Antibody substitutions against an Agromyces stress-response A/B barrel protein

The antibody covers a surface of the Agromyces stress-response A/B barrel domain-containing protein where a helix runs through a loop into a strand, with a charged helical region alongside. The structures and outcomes described here come from a model and remain unverified predictions.

Target: MIRHVVLFKLTDPVPGAVPRPFETLRDALEPLATSVPGVLSLRVSADPGTIDRHWHAVLETEHDSWDDLARYQDHPAHRRAVATIDAIVAERAVVDYER

Starting Fv: VH: EVQLQQSGPELVQPGASVKISCKTSGYTSSSYIIHWVKQSHGKSLEWIGGILADSGYTSYKQSFKDKATLTVDKSSSTAYMELNSLTSEDSAVYYCATGDFKYWGQGTLVTVSA VL: DILLTQSPAILSVSPGERVSFSCRASQSVDDILHWFQQRINGSPRLLIEYASTLVSGIPSRFSGSGSGTDFTLTINSVESEDIADYYCQQGYDPPITFGSGTKLEIK

Predicted structure:
């Protein structure tokens, strides 16, 4: 079981405002759960936004193998999702590990 | 090990509804994905849709959007598919499967009597 | 929707023979094409993912090849336990679709 964890810094986070970038991120990423065979679990979550040094959102996925993770990342649906979110993602940090 | 246990066979009348369950076990994540697949007698497999357990996000094949409703009860780790307005064309075996299609339920036979 | 056409509908072979199953896609699916086995009264079982990658626990007599629109599943020496229906599946573009199936019989 491979866990894939991606942290996001989103562009133009307005303190105290309901961030539209998170909804854009979620709406682009959640469909991957059903459009990419080989995704075992998927969760997109927002940080509460109360601590300035915190990143803004996280994607967590699980895959049966390192090969399945690589195939998920190369899938056309994933490429389209990445292209969609490029305008709202300032930074990404990734940790992959075997559980 | 992941296991998917489906509810037993259903014999129903035309126009009725049926709700099929798929209980998951051995899965440690609450954000799992379940696909549903139809197999009519002597025919191929047909993807109905999928559900993301955590958020309730669903996706359906267009032909099933008005036929099937997918839900999850997170507290019991059970996914459900409801089929409405049943006709003889809905008579089939229905399967649930994991997001990678490596684990499948045993199938649930639905028979719509004339 | 991407149509997957399998041919022939029925294959009859003797034990120990090499057999190949064909799957043709209505448009390119790159290598995002998977193969399933279904024994009588059984659930589908994933054999090959991404055209050619053997799934863990599947016997090495099974192999897959192809890309784009033309794909082949091969059993290099058929055993009696291989009597089943075989389906291809594409996951390239929604909705997920399955092929028409090929039944393997032993003479």
């Amino acid at each position: 079981m491979i866990r894939h964890v991606v942290l996001f810094k989103l562009t133009d986070p307005v303190p105290g405002a309901v961030p539209r970038p998170f909804e854009t991120l979620r709406d682009a990423l959640e469909p991957l759960a059903t459009s990419v065979p080989g995704v075992l679990s998927l969760r997109v979550s927002a940080d509460p936004g109360t601590i300035d040094r915190h990143w803004h959102a996280v994607l967590e996925t699980e895959h049966d193998s390192w090969d399945d993770l690589a195939r998920y990342q190369d899938h056309p649906a994933h490429r389209r999702a990445v292209a969609t979110i490029d305008a709202i993602v300032a930074e990404r940090a990734v940790v992959d590990y075997e559980r | 090990e992941v296991q998917l246990q489906q509810s037993g066979p259903e014999l129903v009348q035309p126009g009725a509804s049926v709700k099929i369950s798929c209980k998951t076990s051995g899965y440690t994540s609450s954000s799992y994905i379940i696909h549903w697949v139809k197999q009519s007698h002597g025919k191929s497999l047909e993807w109905i849709g999928g559900i993301l357990a955590d958020s309730g996000y669903t996706s359906y094949k267009q032909s099933f959007k008005d036929k099937a409703t997918l839900t999850v009860d997170k507290s019991s780790s059970t996914a459900y598919m409801e089929l409405n307005s049943l006709t003889s064309e809905d008579s089939a075996v229905y399967y649930c499967a994991t997001g990678d299609f490596k684990y499948w339920g045993q199938g649930t036979l639905v028979t719509v009597s004339a | 929707d991407i149509l997957l056409t399998q041919s022939p509908a029925i294959l009859s072979v003797s034990p120990g023979e090499r057999v190949s199953f064909s799957c043709r896609a209505s448009q390119s699916v790159d290598d995002i094409l998977h193969w399933f086995q279904q024994r009588i009264n059984g659930s589908p079982r994933l054999l090959i993912e991404y055209a050619s990658t053997l799934v863990s626990g599947i016997p090495s007599r099974f192999s897959g090849s192809g890309s784009g629109t033309d794909f082949t599943l091969t059993i290099n020496s058929v055993e009696s336990e291989d009597i089943a229906d075989y389906y291809c599946q594409q996951g390239y573009d929604p909705p997920i679709t399955f092929g028409s199936g090929t039944k393997l019989e032993i003479k």

Numbering is sequential along each chain. Antibody residues are marked HC (heavy chain) or LC (light chain), and unmarked residues are the target's. Initially, HC CDR-H1 follows the L40 to R43 strand, CDR-H2 meets the E30 to T34 helix, and CDR-H3 covers the P37 loop. The LC reaches R71, H75, P76 and R80. Each variant is compared with the parent sequence, the best design so far.

HC I33Y with HC F101M gives a large predicted loss. In the parent, HC I33 nestles against A33, V39 and S41 and makes a backbone hydrogen bond with L40, while HC F101 touches P37. The variant cannot be placed reliably. Tyrosine may be too large for the isoleucine site, but either substitution could be responsible.

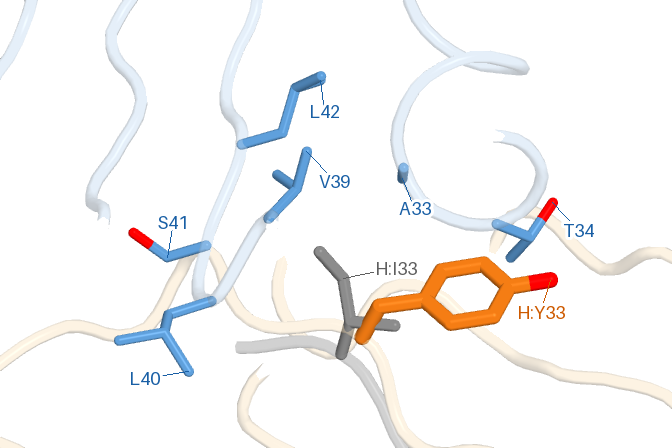
HC I33Y overlaid on the parent pose near A33, V39 and S41, with the old side chain gray, the new one orange and target residues blue. Only one of the repeated predictions is pictured each time, with dashes for its possible hydrogen bonds; the text follows the consensus of the predictions, so the two can differ.

The combination of HC S29D, HC Y32F and HC I33F ranks lower. The aspartate gains salt bridges to R3 and R43 but lies near the negative E62, and HC position 32 stays peripheral. HC F33 trades V39 and S41 for T34, while HC H35 loses T34 and HC F101 loses P37. The ring may be unsettling its neighbours.

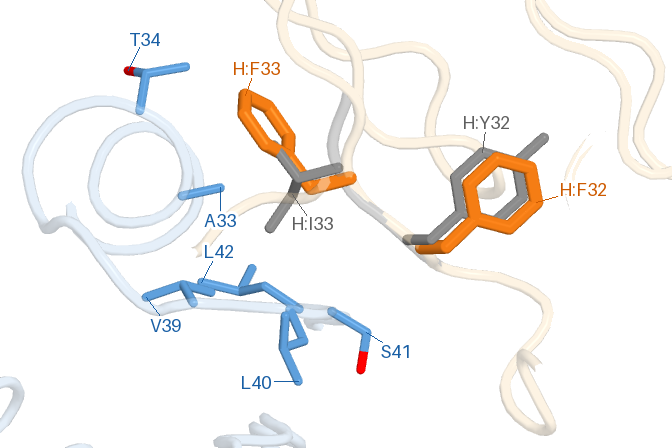
HC I33F and HC Y32F beside A33, T34, V39, L40 and S41.

HC S31W with LC Y50Q is predicted to be tolerated, and the parent stays. Tryptophan keeps the backbone bond to L42 and spreads over R3 and E60 to E62. Glutamine still touches R71 but lacks tyrosine's hydrogen bond to the P37 backbone. Salt bridges to R43 and R71 also disappear, so gains and losses may cancel.

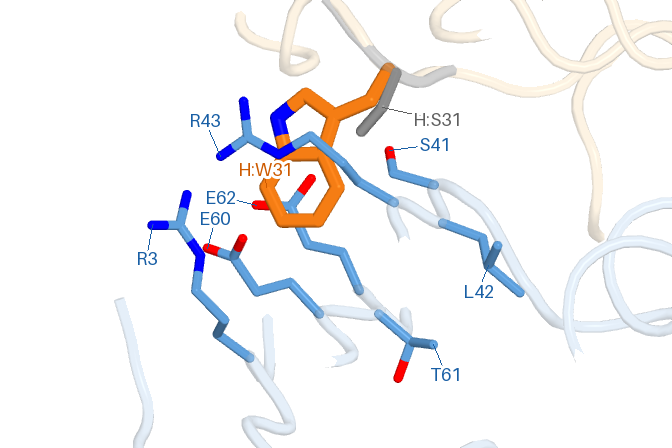
HC S31W with R3, S41 to R43 and E60 to E62.

Pairing HC S29D with HC D100G leaves the ranking about level. HC D29 only grazes R43 here. Glycine removes a negative charge near D64 and D68 in CDR-H3, but gives up close contact with G38 and L40, which may offset the relief. Neither substitution is kept.

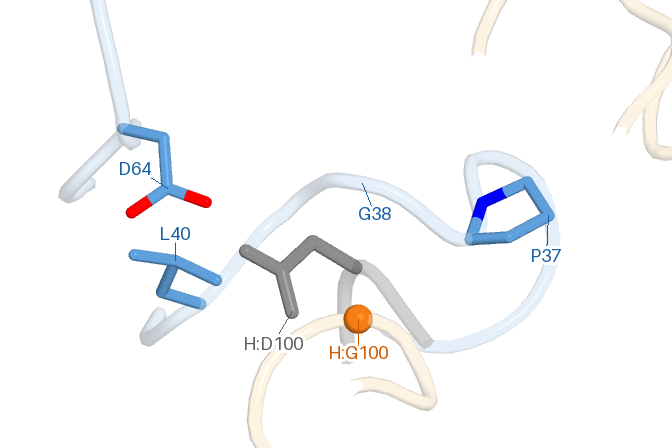
HC D100G near P37, G38, L40 and D64.

HC G99N, HC D100N and LC V29I together rank higher and enter the parent sequence. HC G99 offered a backbone bond to G38, whereas asparagine hydrogen-bonds to the backbone of A33, V36 and V39. HC N100 retains L40 contact and bonds to D64, replacing a likely repulsion. LC position 29 stays off the interface. The amides plausibly explain the gain, although neither is tested alone.

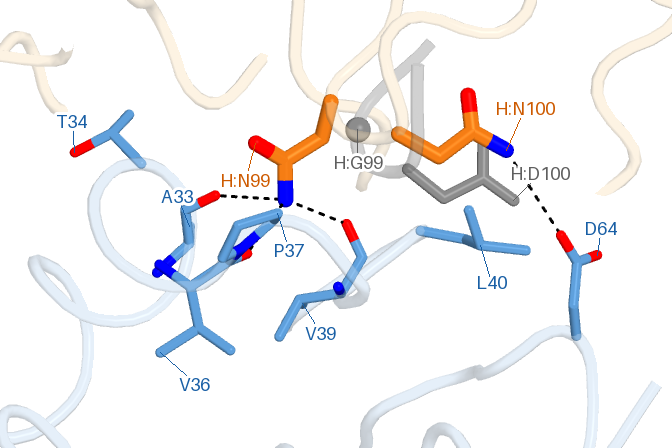
HC G99N and HC D100N with A33, V36, V39, L40 and D64.

For LC Y50L, the predicted effect is strongly negative. The CDR-L2 tyrosine lies against R71, and with leucine the model finds no dependable binding arrangement. A branched hydrocarbon may suit arginine less well than a ring or polar group, though this contact alone does not explain so large a loss.

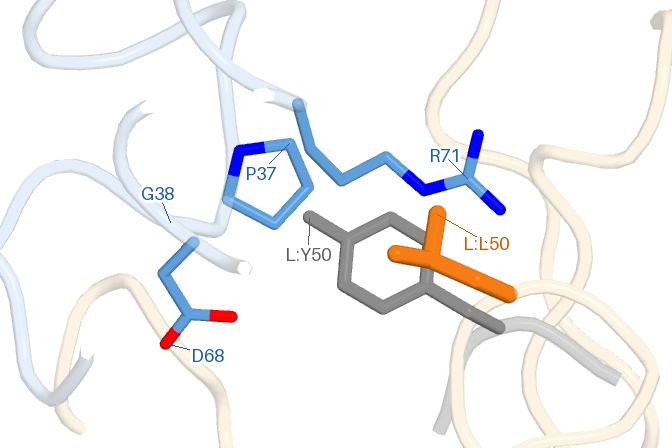
LC Y50L near P37, G38, D68 and R71.

HC S30W, HC Y32K and HC Y57R are jointly predicted to be very damaging. They replace a serine bonded to R43, a peripheral tyrosine, and a CDR-H2 ring resting on E30 and P31. The resulting complex is too uncertain to separate the effects of added bulk, added charge and lost contacts.

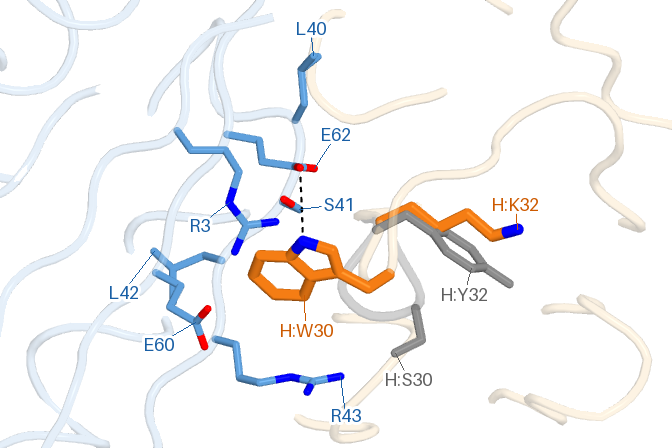
HC S30W and HC Y32K near R3, L40 to R43, E60 and E62.

A predicted loss follows HC S31G with LC Y50G. HC G31 preserves the backbone bond to L42 but loses serine's hydrogen bond to R43. LC G50 hardly reaches R71, and the LC D31 salt bridge to that arginine goes too. A new bond from LC T53 to R71 apparently cannot compensate.

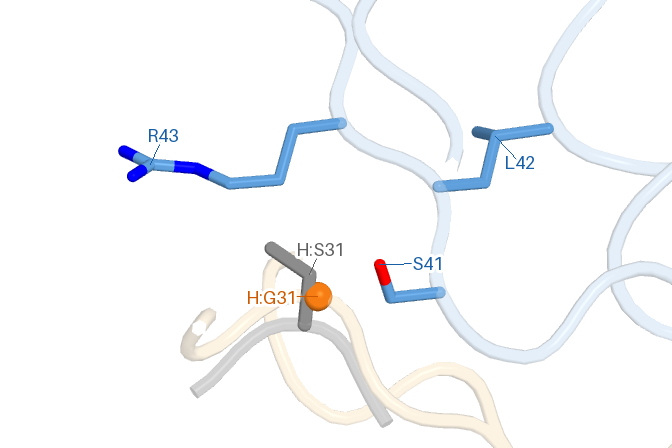
HC S31G beside S41, L42 and R43.

The variant with HC T28D, HC Y32R and HC L52R ranks far lower and has no trustworthy modelled pose. The first two positions make only glancing contacts in the parent, but HC L52 sits against A33 and L42. Placing arginine on that nonpolar patch is one possible cause.

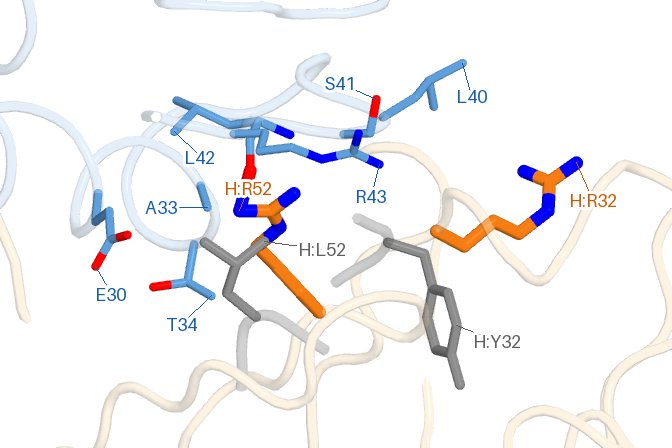
HC L52R and HC Y32R near E30, A33, T34 and L40 to R43.

HC I33E, HC S55Y and LC G91Y are predicted to be very harmful together. Glutamate largely abandons isoleucine's contacts with A33 and V39 to S41. HC Y55 exchanges the E30 hydrogen bond for one to the V44 backbone, and LC Y91 adds contact from T34 to P37. Meanwhile, HC S30 and HC S31 lose their bonds to the strand, which may outweigh the added surface.

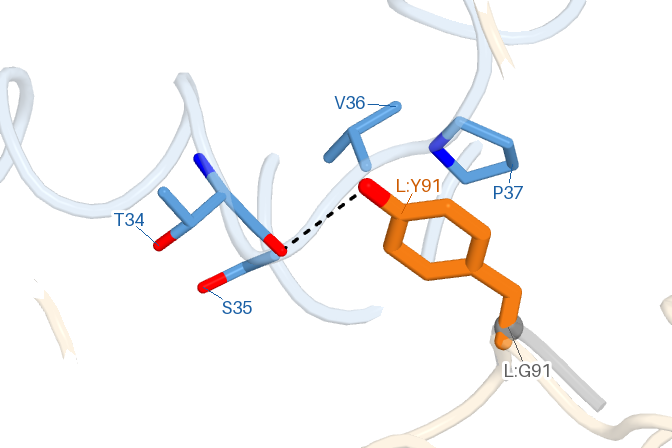
LC G91Y alongside T34, S35, V36 and P37.

With HC I51Q, LC Y50F and LC Y92S, the predicted effect is negative. HC position 51 remains marginal, LC F50 touches R71 and P37, and LC S92 surrenders most of the ring's contact with P76. HC N99 also loses its bonds to the A33, V36 and V39 backbone, suggesting an indirect disturbance of CDR-H3.

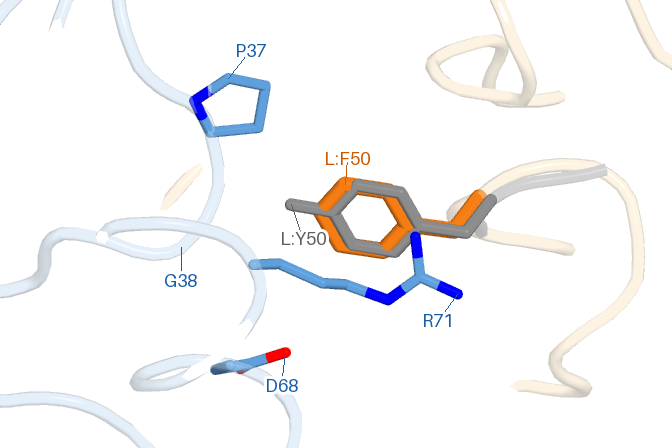
LC Y50F with P37, G38, D68 and R71.

LC P94E is predicted to be advantageous and is carried forward. The CDR-L3 proline simply touches S35, while glutamate contacts both T34 and S35, hydrogen-bonding to T34 and the S35 backbone. An acceptor seems to suit this polar helix end. LC Y50 also regains its bond to P37, although HC N100 loses its bond to D64.

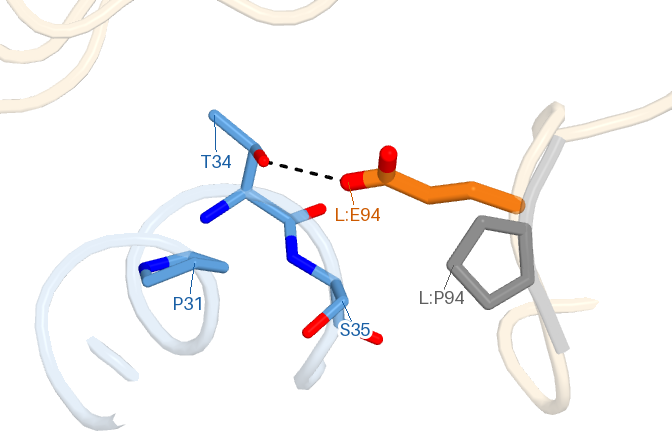
LC P94E near P31, T34 and S35.

HC Y32F with HC F101Y yields a predicted gain, and both join the parent sequence. HC position 32 only brushes the strand, and neither ring at HC position 101 holds a lasting target contact here. Elsewhere, HC N100 recovers its D64 bond, HC N99 adds a backbone bond with G38, and HC Y57 reaches T34. The benefit may come indirectly through loop positioning.

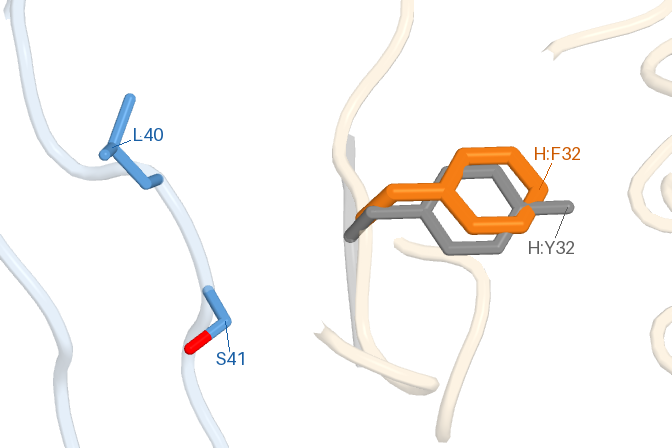
HC Y32F beside L40 and S41.

LC H34I is predicted to be harmless but is not retained. The CDR-L1 histidine only skims P37 and isoleucine makes no persistent contact, consistent with a position that contributes little directly.

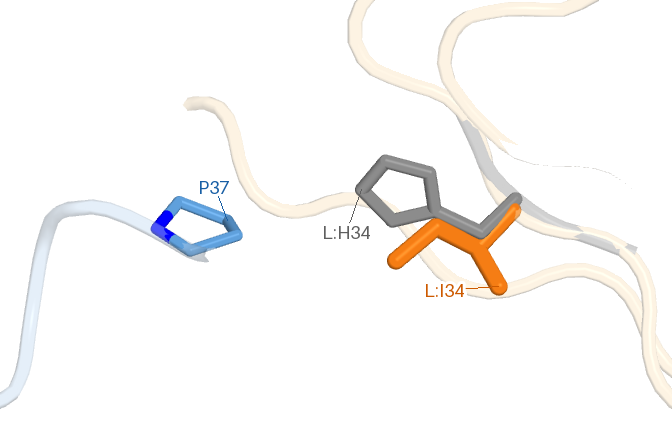
LC H34I near P37.

HC S55F ranks lower. Serine hydrogen-bonds to E30, whereas phenylalanine has no side-chain donor and lies against R43 instead. Tyrosine also lost this bond, suggesting that a small polar residue fits this CDR-H2 position better than a ring.

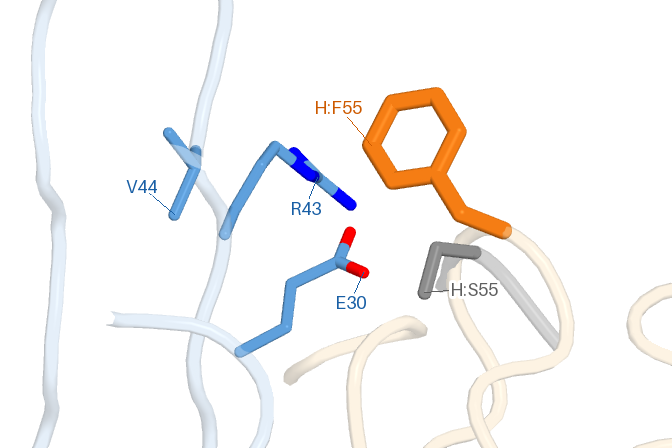
HC S55F with E30, R43 and V44.

Combining HC I33D, HC G50Y and HC S59Q brings a large predicted loss, with no credible docking arrangement. Aspartate puts charge where isoleucine meets A33, V39 and S41, and the other substitutions enlarge residues at the fringe of T34. Charge burial or crowding could be responsible.

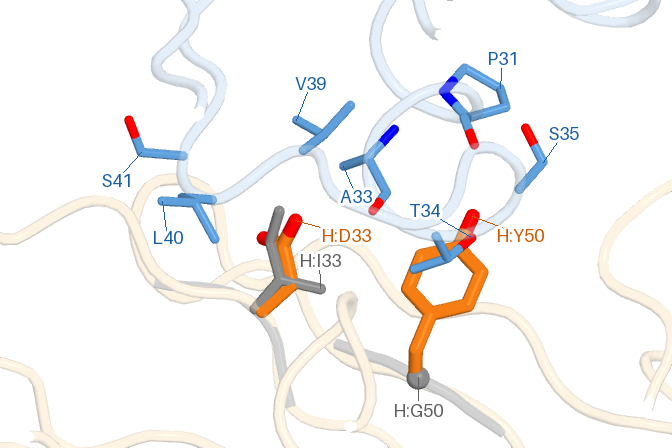
HC I33D and HC G50Y overlaid on the parent pose near A33, T34, V39 and S41.

HC S30N is predicted to be tolerated, leaving the parent unchanged. Asparagine hydrogen-bonds to R43 as serine does, so either small acceptor appears adequate in CDR-H1 here.

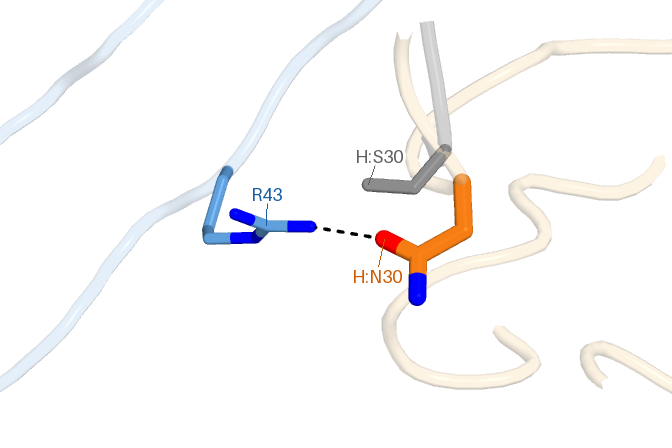
HC S30N beside R43.

The best design carries HC Y32F, HC G99N, HC D100N, HC F101Y, LC V29I and LC P94E. It ranks far higher than the starting antibody, and its interface is predicted with confidence.

Final Fv: VH: EVQLQQSGPELVQPGASVKISCKTSGYTSSSFIIHWVKQSHGKSLEWIGGILADSGYTSYKQSFKDKATLTVDKSSSTAYMELNSLTSEDSAVYYCATNNYKYWGQGTLVTVSA VL: DILLTQSPAILSVSPGERVSFSCRASQSIDDILHWFQQRINGSPRLLIEYASTLVSGIPSRFSGSGSGTDFTLTINSVESEDIADYYCQQGYDEPITFGSGTKLEIK

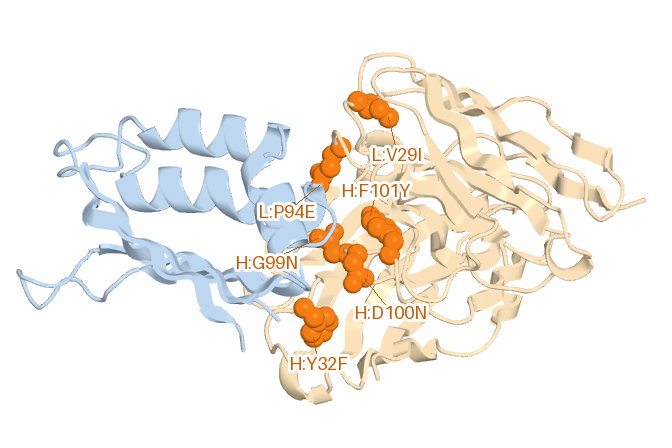
The final complex, with the target pale blue, the antibody pale orange and side chains that differ from the start as orange spheres.

The predictions favor aliphatic side chains at HC I33 and HC L52, covering A33, V39, S41 and L42. Every variant with a ring or charge at either position ranks lower, though each includes other substitutions. Polar partners are favored nearby: HC N99 for the exposed backbone from A33 to V39, neutral HC N100 for D64, and LC E94 for T34 and S35. Small hydrogen-bonding residues suit HC position 55 opposite E30 and HC position 30 opposite R43.

Around the edge, the modelled interface pairs HC D54 with R43, HC K102 with D64, LC D31 with R71 and LC D93 with R80. Tyrosines at HC 57, LC 50 and LC 92 cover P31, R71 and P76, respectively. The predictions argue against leucine at LC 50, a ring at HC 55, and added bulk that gains surface while displacing existing hydrogen bonds.